# Minibinder variants against a putative zinc ribbon domain-containing protein

The target was a putative zinc ribbon domain-containing protein from bacteria.

Target sequence: MNEEMKFCQSCGMPMQTAGDFGTEADGGASADYCVYCYKNGAFTEAYTMEEMIRHCAEFHEEFRDENGKSYTREEAVRLMREYFPTLKRWSK

Starting binder: SIIEELRELFAKNPKDADKALIIAQKIIKKRKGLSSKEINKIIFVKWNYLKEAYKDDPPRMRRKLLGLILWVKLQ

A model of the two together, with the target as the first chain:
Amino acid sequence: MNEEMKFCQSCGMPMQTAGDFGTEADGGASADYCVYCYKNGAFTEAYTMEEMIRHCAEFHEEFRDENGKSYTREEAVRLMREYFPTLKRWSK
Amino acid sequence: SIIEELRELFAKNPKDADKALIIAQKIIKKRKGLSSKEINKIIFVKWNYLKEAYKDDPPRMRRKLLGLILWVKLQ
């Protein structure tokens, strides 16, 4: 088990190997953000939290429970409004 | 352990990620009372599986992972 379990503070993606981490302006690895969210010292998308949630909620049909049933858009939005504020990018 | 059970499940289903993920969620649901540390390990195991299963489609891998995280939070 890896002792350093890090999660992207923008999207929740786990970060383990060097290629998972985003980059600062000087090329150094970001401690907080993944390669998909953060490049050259900036977020790749200038979303507010609500814009991020709305974007991700478009794919709610891919979010399945233990019976294979997809979440509704509204359920996905509600859960993301609970989850994303726990991440540094969205907490302030 | 639940971690070993999940790894064996994923090893048996390298190509059928949707089916494997549904079975994994049934296994996790039977094990209510998981600590935050165990939940993080579960997310990590599933992420490693998704990286391989969707290696040619990172946007889809990321969507599946988000759905998994949200499902875990619902439990």
């Amino acid at each position: 088990m890896n002792e350093e379990m890090k999660f992207c503070q923008s999207c929740g993606m786990p970060m383990q190997t060097a290629g998972d981490f985003g980059t600062e302006a000087d090329g150094g690895a970001s401690a907080d953000y993944c390669v998909y969210c953060y490049k050259n010292g900036a977020f790749t998308e200038a979303y507010t939290m609500e814009e991020m949630i709305r974007h991700c909620a478009e794919f709610h049909e891919e979010f399945r429970d233990e019976n294979g049933k997809s979440y509704t858009r509204e359920e996905a939005v509600r859960l993301m409004r609970e989850y994303f504020p726990t991440l540094k990018r969205w907490s302030k | 352990s639940i971690i070993e059970e999940l790894r064996e499940l994923f090893a048996k289903n390298p190509k059928d990620a949707d089916k494997a993920l549904i079975i994994a969620q049934k296994i996790i649901k039977k094990r209510k009372g998981l600590s935050s540390k165990e939940i993080n390990k579960i997310i990590f195991v599933k992420w490693n599986y998704l990286k391989e299963a969707y290696k040619d489609d990172p946007p889809r891998m990321r969507r599946k992972l988000l759905g998994l995280i949200l499902w875990v939070k619902l439990q």

Nothing was measured in the lab: every structure and outcome here was a computational prediction.

## Helix 3, helix 4 and their flanks

I22G+F44G scored far below the starting binder, which served as the first baseline. Binder I22 in helix 2 had rested on target G68, and F44 in helix 3 had covered target M5, P14 and Q16. The variant could not be placed reliably, perhaps because glycine removes packing surface and loosens helices.

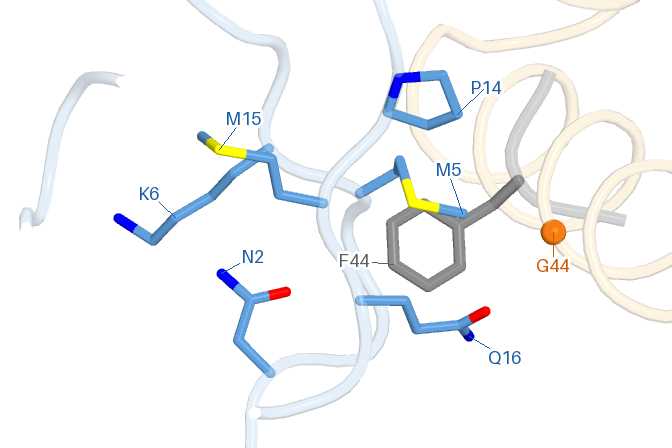
F44G near target M5, P14 and Q16, with the old side chain in gray, the new one in orange and target residues in blue. The close-ups each come from a single predicted structure, whose polar contacts are dashed; the description keeps to bonds found in a majority of the models.

R62P+W71D, both in helix 4, gave a poorer predicted binder. P62 kept the contact with target Y36 and added M13. Binder W71 had lain against target D65, E66 and Y71, hydrogen-bonding to E66, whereas D71 only hydrogen-bonded to target Y71. Binder K26 and W47 also lost contacts, possibly because proline distorted the fold.

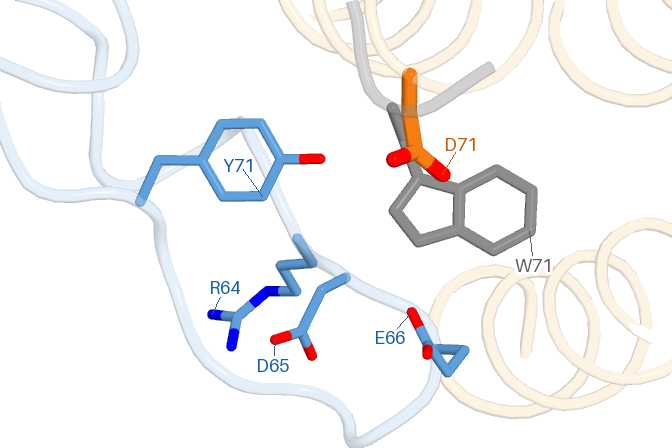
W71D beside target D65, E66 and Y71.

With F44L+L70F, predicted binding was greatly reduced, and no dependable complex emerged. Binder L70 had sat in a hydrophobic pocket formed by target F63, L79, M80 and Y83. Phenylalanine may have fitted it badly, or the smaller L44 may have covered target P14 less well.

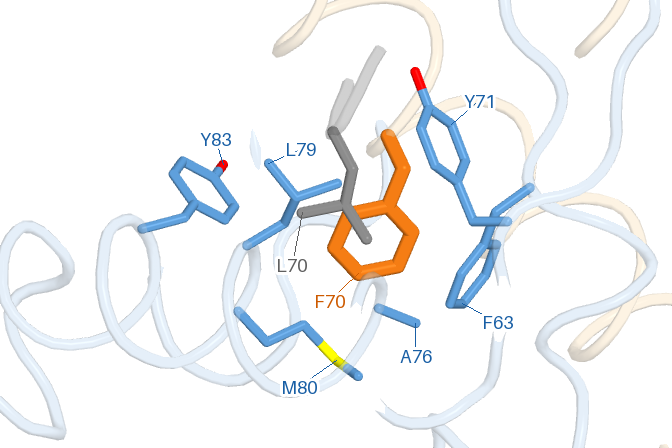
L70F among target F63, L79, M80 and Y83.

I43T+I69V+K73L was predicted to bind far worse. Binder I43 had touched target F7, I69 had met target G12 and Y83, and K73 had leaned on that same tyrosine. Trimming both isoleucines plausibly cost nonpolar surface, but the variant's placement was too uncertain to tell.

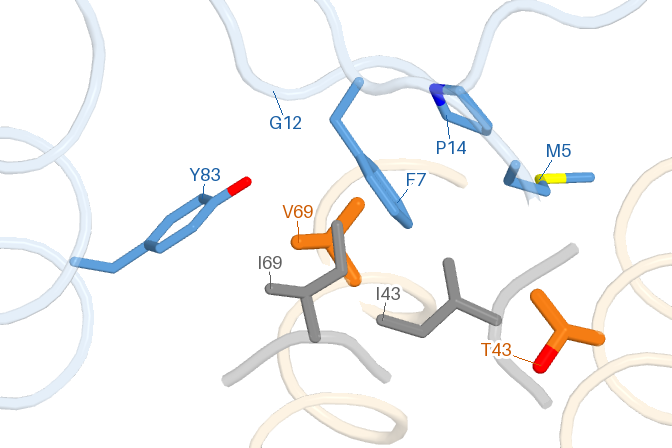
I69V and I43T near target F7, G12 and Y83.

Q25K+R62Y+G67V scored far below the baseline, without a trustworthy binding mode. Binder Q25 had hydrogen-bonded to the backbone of target R64, and R62 had contacted target Y36. Binder G67 had only grazed target F63, so valine may have crowded a close approach.

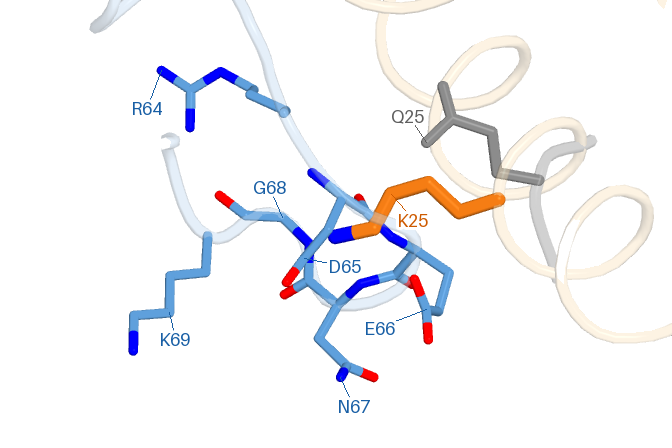
Q25K, overlaid on the earlier design's pose, near target R64 and E66.

N40M+P58D was predicted to be strongly deleterious. Binder N40 had lain against target M5 and F7, and P58 against target Y36. Aspartate may suit that aromatic ring less well than proline does, though no reliable complex was available to show this.

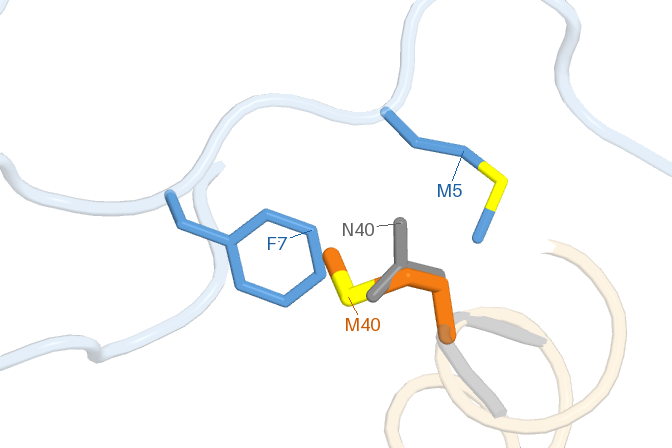
N40M, overlaid on the earlier design's pose, beside target M5 and F7.

R62Q+K73L was a much poorer predicted binder, with no settled position on the target. Binder R62 and K73 had rested on target Y36 and Y83, respectively. Long, positively charged side chains can lie favorably across tyrosine rings, an arrangement these swaps may have lost.

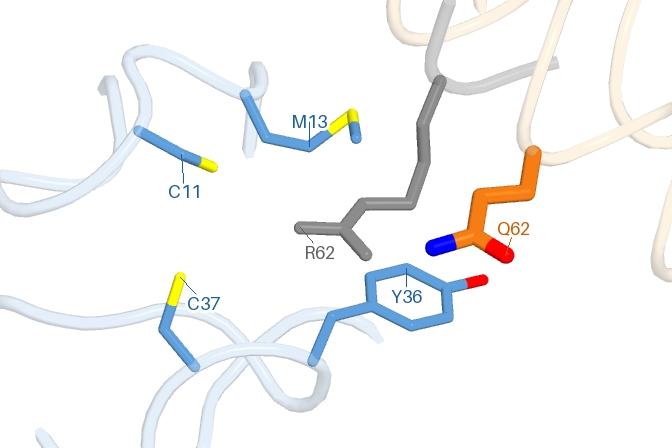
R62Q near target M13 and Y36.

## The hydrophobic pocket and the acidic loop

Predicted binding fell sharply with I43E+K64E+L66A, and the complex became uncertain. Binder K64 had sat near the like-charged target R64, so glutamate looked reasonable there. Any benefit may have been outweighed by putting a charge against target F7 and shortening binder L66, which had reached target C56, F63 and F84.

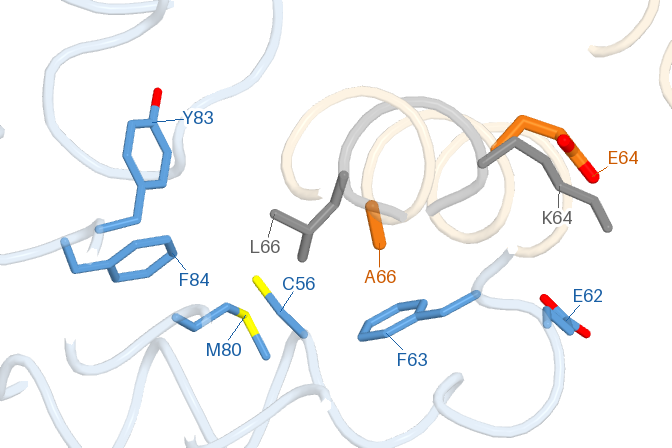
L66A and K64E with target C56, E62, F63 and F84.

I22R+K29V+R62L scored far below the baseline and could not be positioned with confidence. Binder I22 and R62 had touched target G68 and Y36, respectively, while K29 had formed a salt bridge with E66 in the target's acidic loop. Valine cannot make that bridge, which may have contributed.

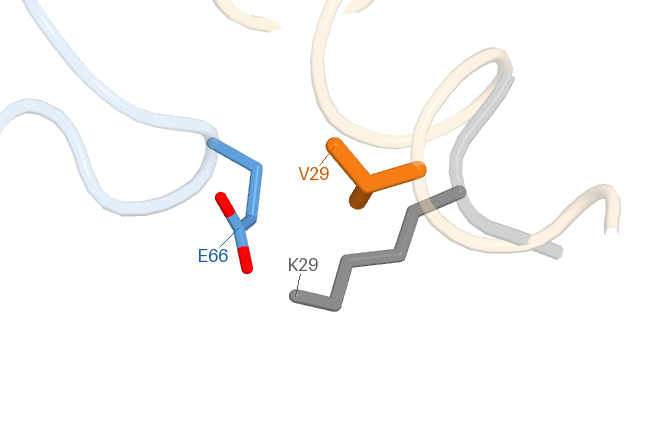
K29V, overlaid on the earlier design's pose, next to target E66.

K37R+K64E+L70K was predicted to bind far worse, leaving no credible arrangement. Binder K37 had made no consistent contact, and K64E again reversed the charge near target R64. The likeliest cause was L70K, which put a charge at a position that had faced the hydrophobic pocket.

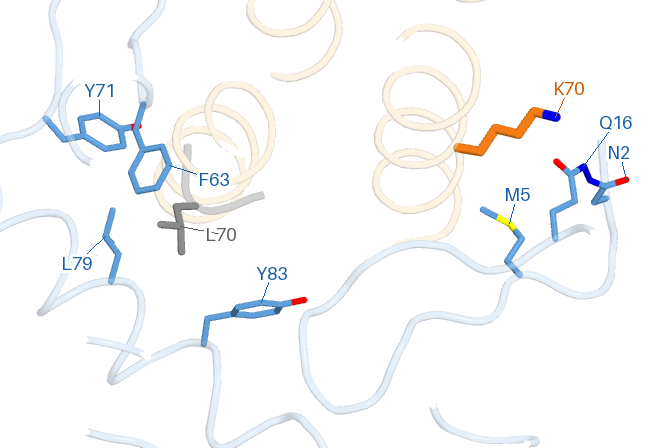
L70K, overlaid on the earlier design's pose, with target F63, L79 and Y83.

F44Q+L74K left predicted binding about unchanged and was not carried forward. Binder Q44 kept target M5 but lost P14 and Q16. Binder L74 had touched only target Y71, whereas K74 also reached target L79 and formed a salt bridge with E75. These gains may have offset the losses, which extended to binder N40, W47 and L70.

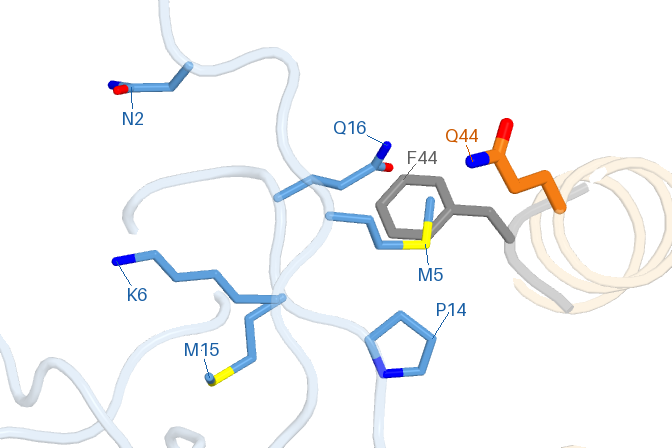
F44Q beside target M5, P14 and Q16.

K26F+K64M+L65E was a far poorer predicted binder whose placement was unresolved. Binder K26 had hydrogen-bonded to target N67 and the E66 backbone, which a phenylalanine side chain cannot do. Binder L65 had covered target M13 and P14, a nonpolar patch probably unsuited to glutamate. Removing the charge near target R64 did not compensate.

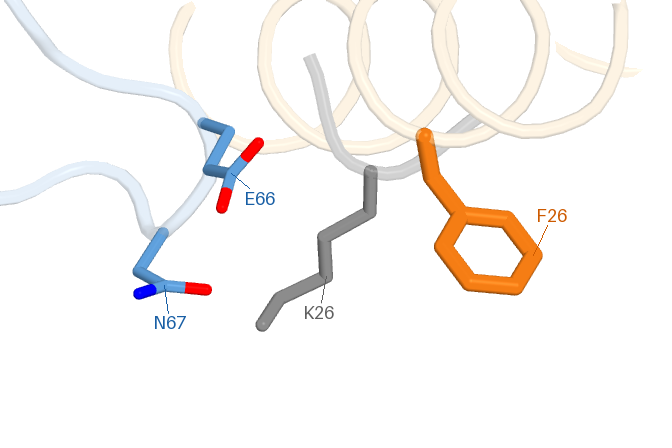
K26F near target E66 and N67.

R62E+W71F greatly reduced predicted binding and yielded no reliable complex. Phenylalanine lacks the ring NH that could hydrogen-bond to target E66 as binder W71 had, and glutamate reversed the charge beside target Y36. Either swap could have been responsible.

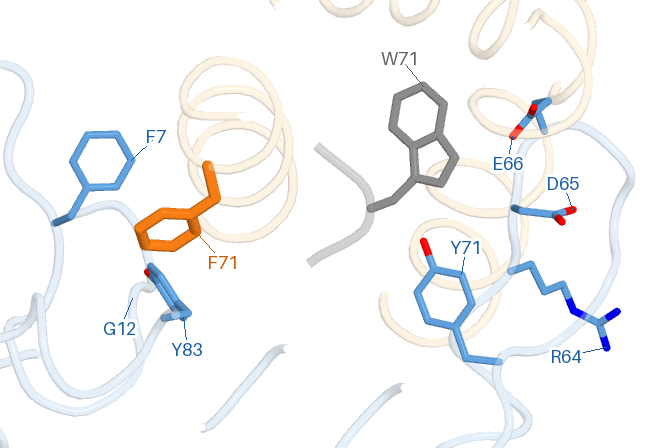
W71F, overlaid on the earlier design's pose, with target D65, E66 and Y71.

## The patch around target M13 and P14

W47F+L65I was predicted to bind better and became the new baseline. Binder W47 in helix 3 had contacted target P14, Q16 and D20, and F47 traded Q16 for M13. Binder I65 in helix 4 kept leucine's contacts with target M13 and P14. Both side chains now met the same nonpolar patch, perhaps more snugly, though neither swap was tested alone.

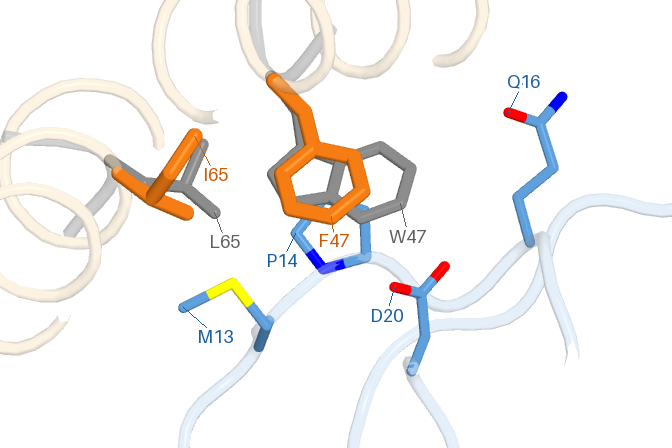
W47F and L65I with target M13, P14, Q16 and D20.

R62E+K64G+L74P scored far below this new baseline, and its binding geometry was uncertain. In the baseline, binder R62 had touched target M13 and Y36, K64 had remained near target R64, and L74 had met target Y71 and L79. Glycine and proline may also have destabilized helix 4.

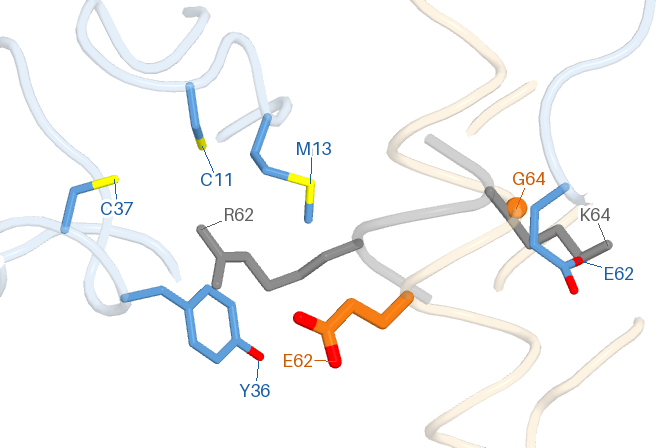
R62E and K64G near target M13, Y36 and E62.

F44L+F47L+L70I was predicted to be strongly deleterious. Binder F44 had spread over target M5, F7, P14, M15 and Q16, but L44 reached only M5 and Q16. L47 kept target P14 while losing M13 and D20, and I70 lost target Y83. All the replacements were hydrophobic, suggesting that size and shape mattered too.

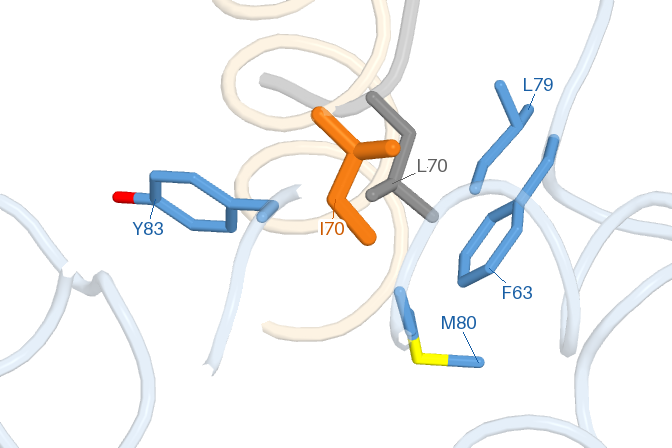
I70, from the L70I swap, among target F63, L79, M80 and Y83.

## Helix 4 along the pocket's rim

R62W+R63F+G67L was a much poorer predicted binder. W62 added target C11 and C56 to arginine's contacts, and L67 pressed against target H60 and F63, where glycine had hardly reached. Binder F63 kept target F59 and gained H55 and C56, but gave up the salt bridge to target E62. Binder Q25 lost its hydrogen bond, and N40 and K41 left target M5, so the added bulk may have shifted the binder.

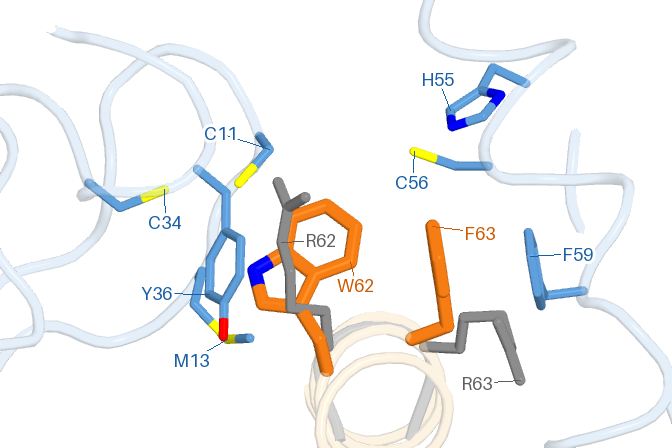
R62W and R63F with target C11, Y36, C56 and F59.

With K46M+W71D+V72L, predicted binding was greatly improved, and the variant became the baseline. Binder W71 had touched target D65 and hydrogen-bonded to E66. D71 instead lay against target Y71 and hydrogen-bonded to it, despite the like charge of target E66 nearby. Binder positions 46 and 72 made no consistent target contact before or after.

Elsewhere, binder F44 gained target K6, L66 gained target Y83, and K64 hydrogen-bonded to the backbone of target E62, while some contacts with target M13 and Y36 disappeared. These shifts did not clearly explain so large a gain. W71D had scored below the starting binder when paired with R62P, so the proline may have been at fault then, or M46 and L72 may have helped here through the binder's own fold.

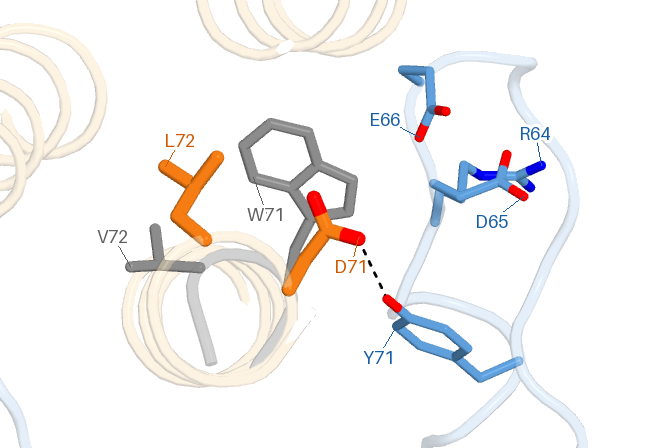
W71D and V72L near target D65, E66 and Y71.

## The whole interface

The best design carried K46M+W47F+L65I+W71D+V72L. It was predicted to bind far better than the starting binder, and its interface was modelled with confidence.

Final binder: SIIEELRELFAKNPKDADKALIIAQKIIKKRKGLSSKEINKIIFVMFNYLKEAYKDDPPRMRRKILGLILDLKLQ

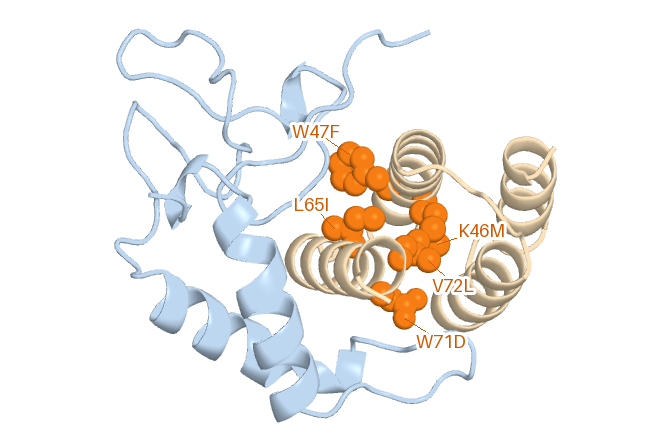
The final complex, with the target in pale blue, the binder in pale orange and side chains that differ from the start as orange spheres.

Because swaps always came in groups, the preferences at single positions are inferences. The predictions favored a nonpolar face on binder helix 4, with L66 and L70 in the pocket around target F63 and Y83, and I69 and L74 alongside. They also favored aromatic F44 and F47 with aliphatic I65 around target P14, although Q44 was tolerated together with K74.

At the edges, the favored design paired binder K29, K51 and R63 with the acidic target residues E66, D20 and E62, respectively. Binder Q25 and D71 supplied hydrogen bonds to the target's R64 backbone and Y71, and binder R62 stayed against target Y36.

Every variant that replaced binder R62 or L70 scored below its baseline. The predictions also argued against new glycines or prolines in the contact helices, charges facing the nonpolar patches, and heavy added bulk across binder positions 62, 63 and 67.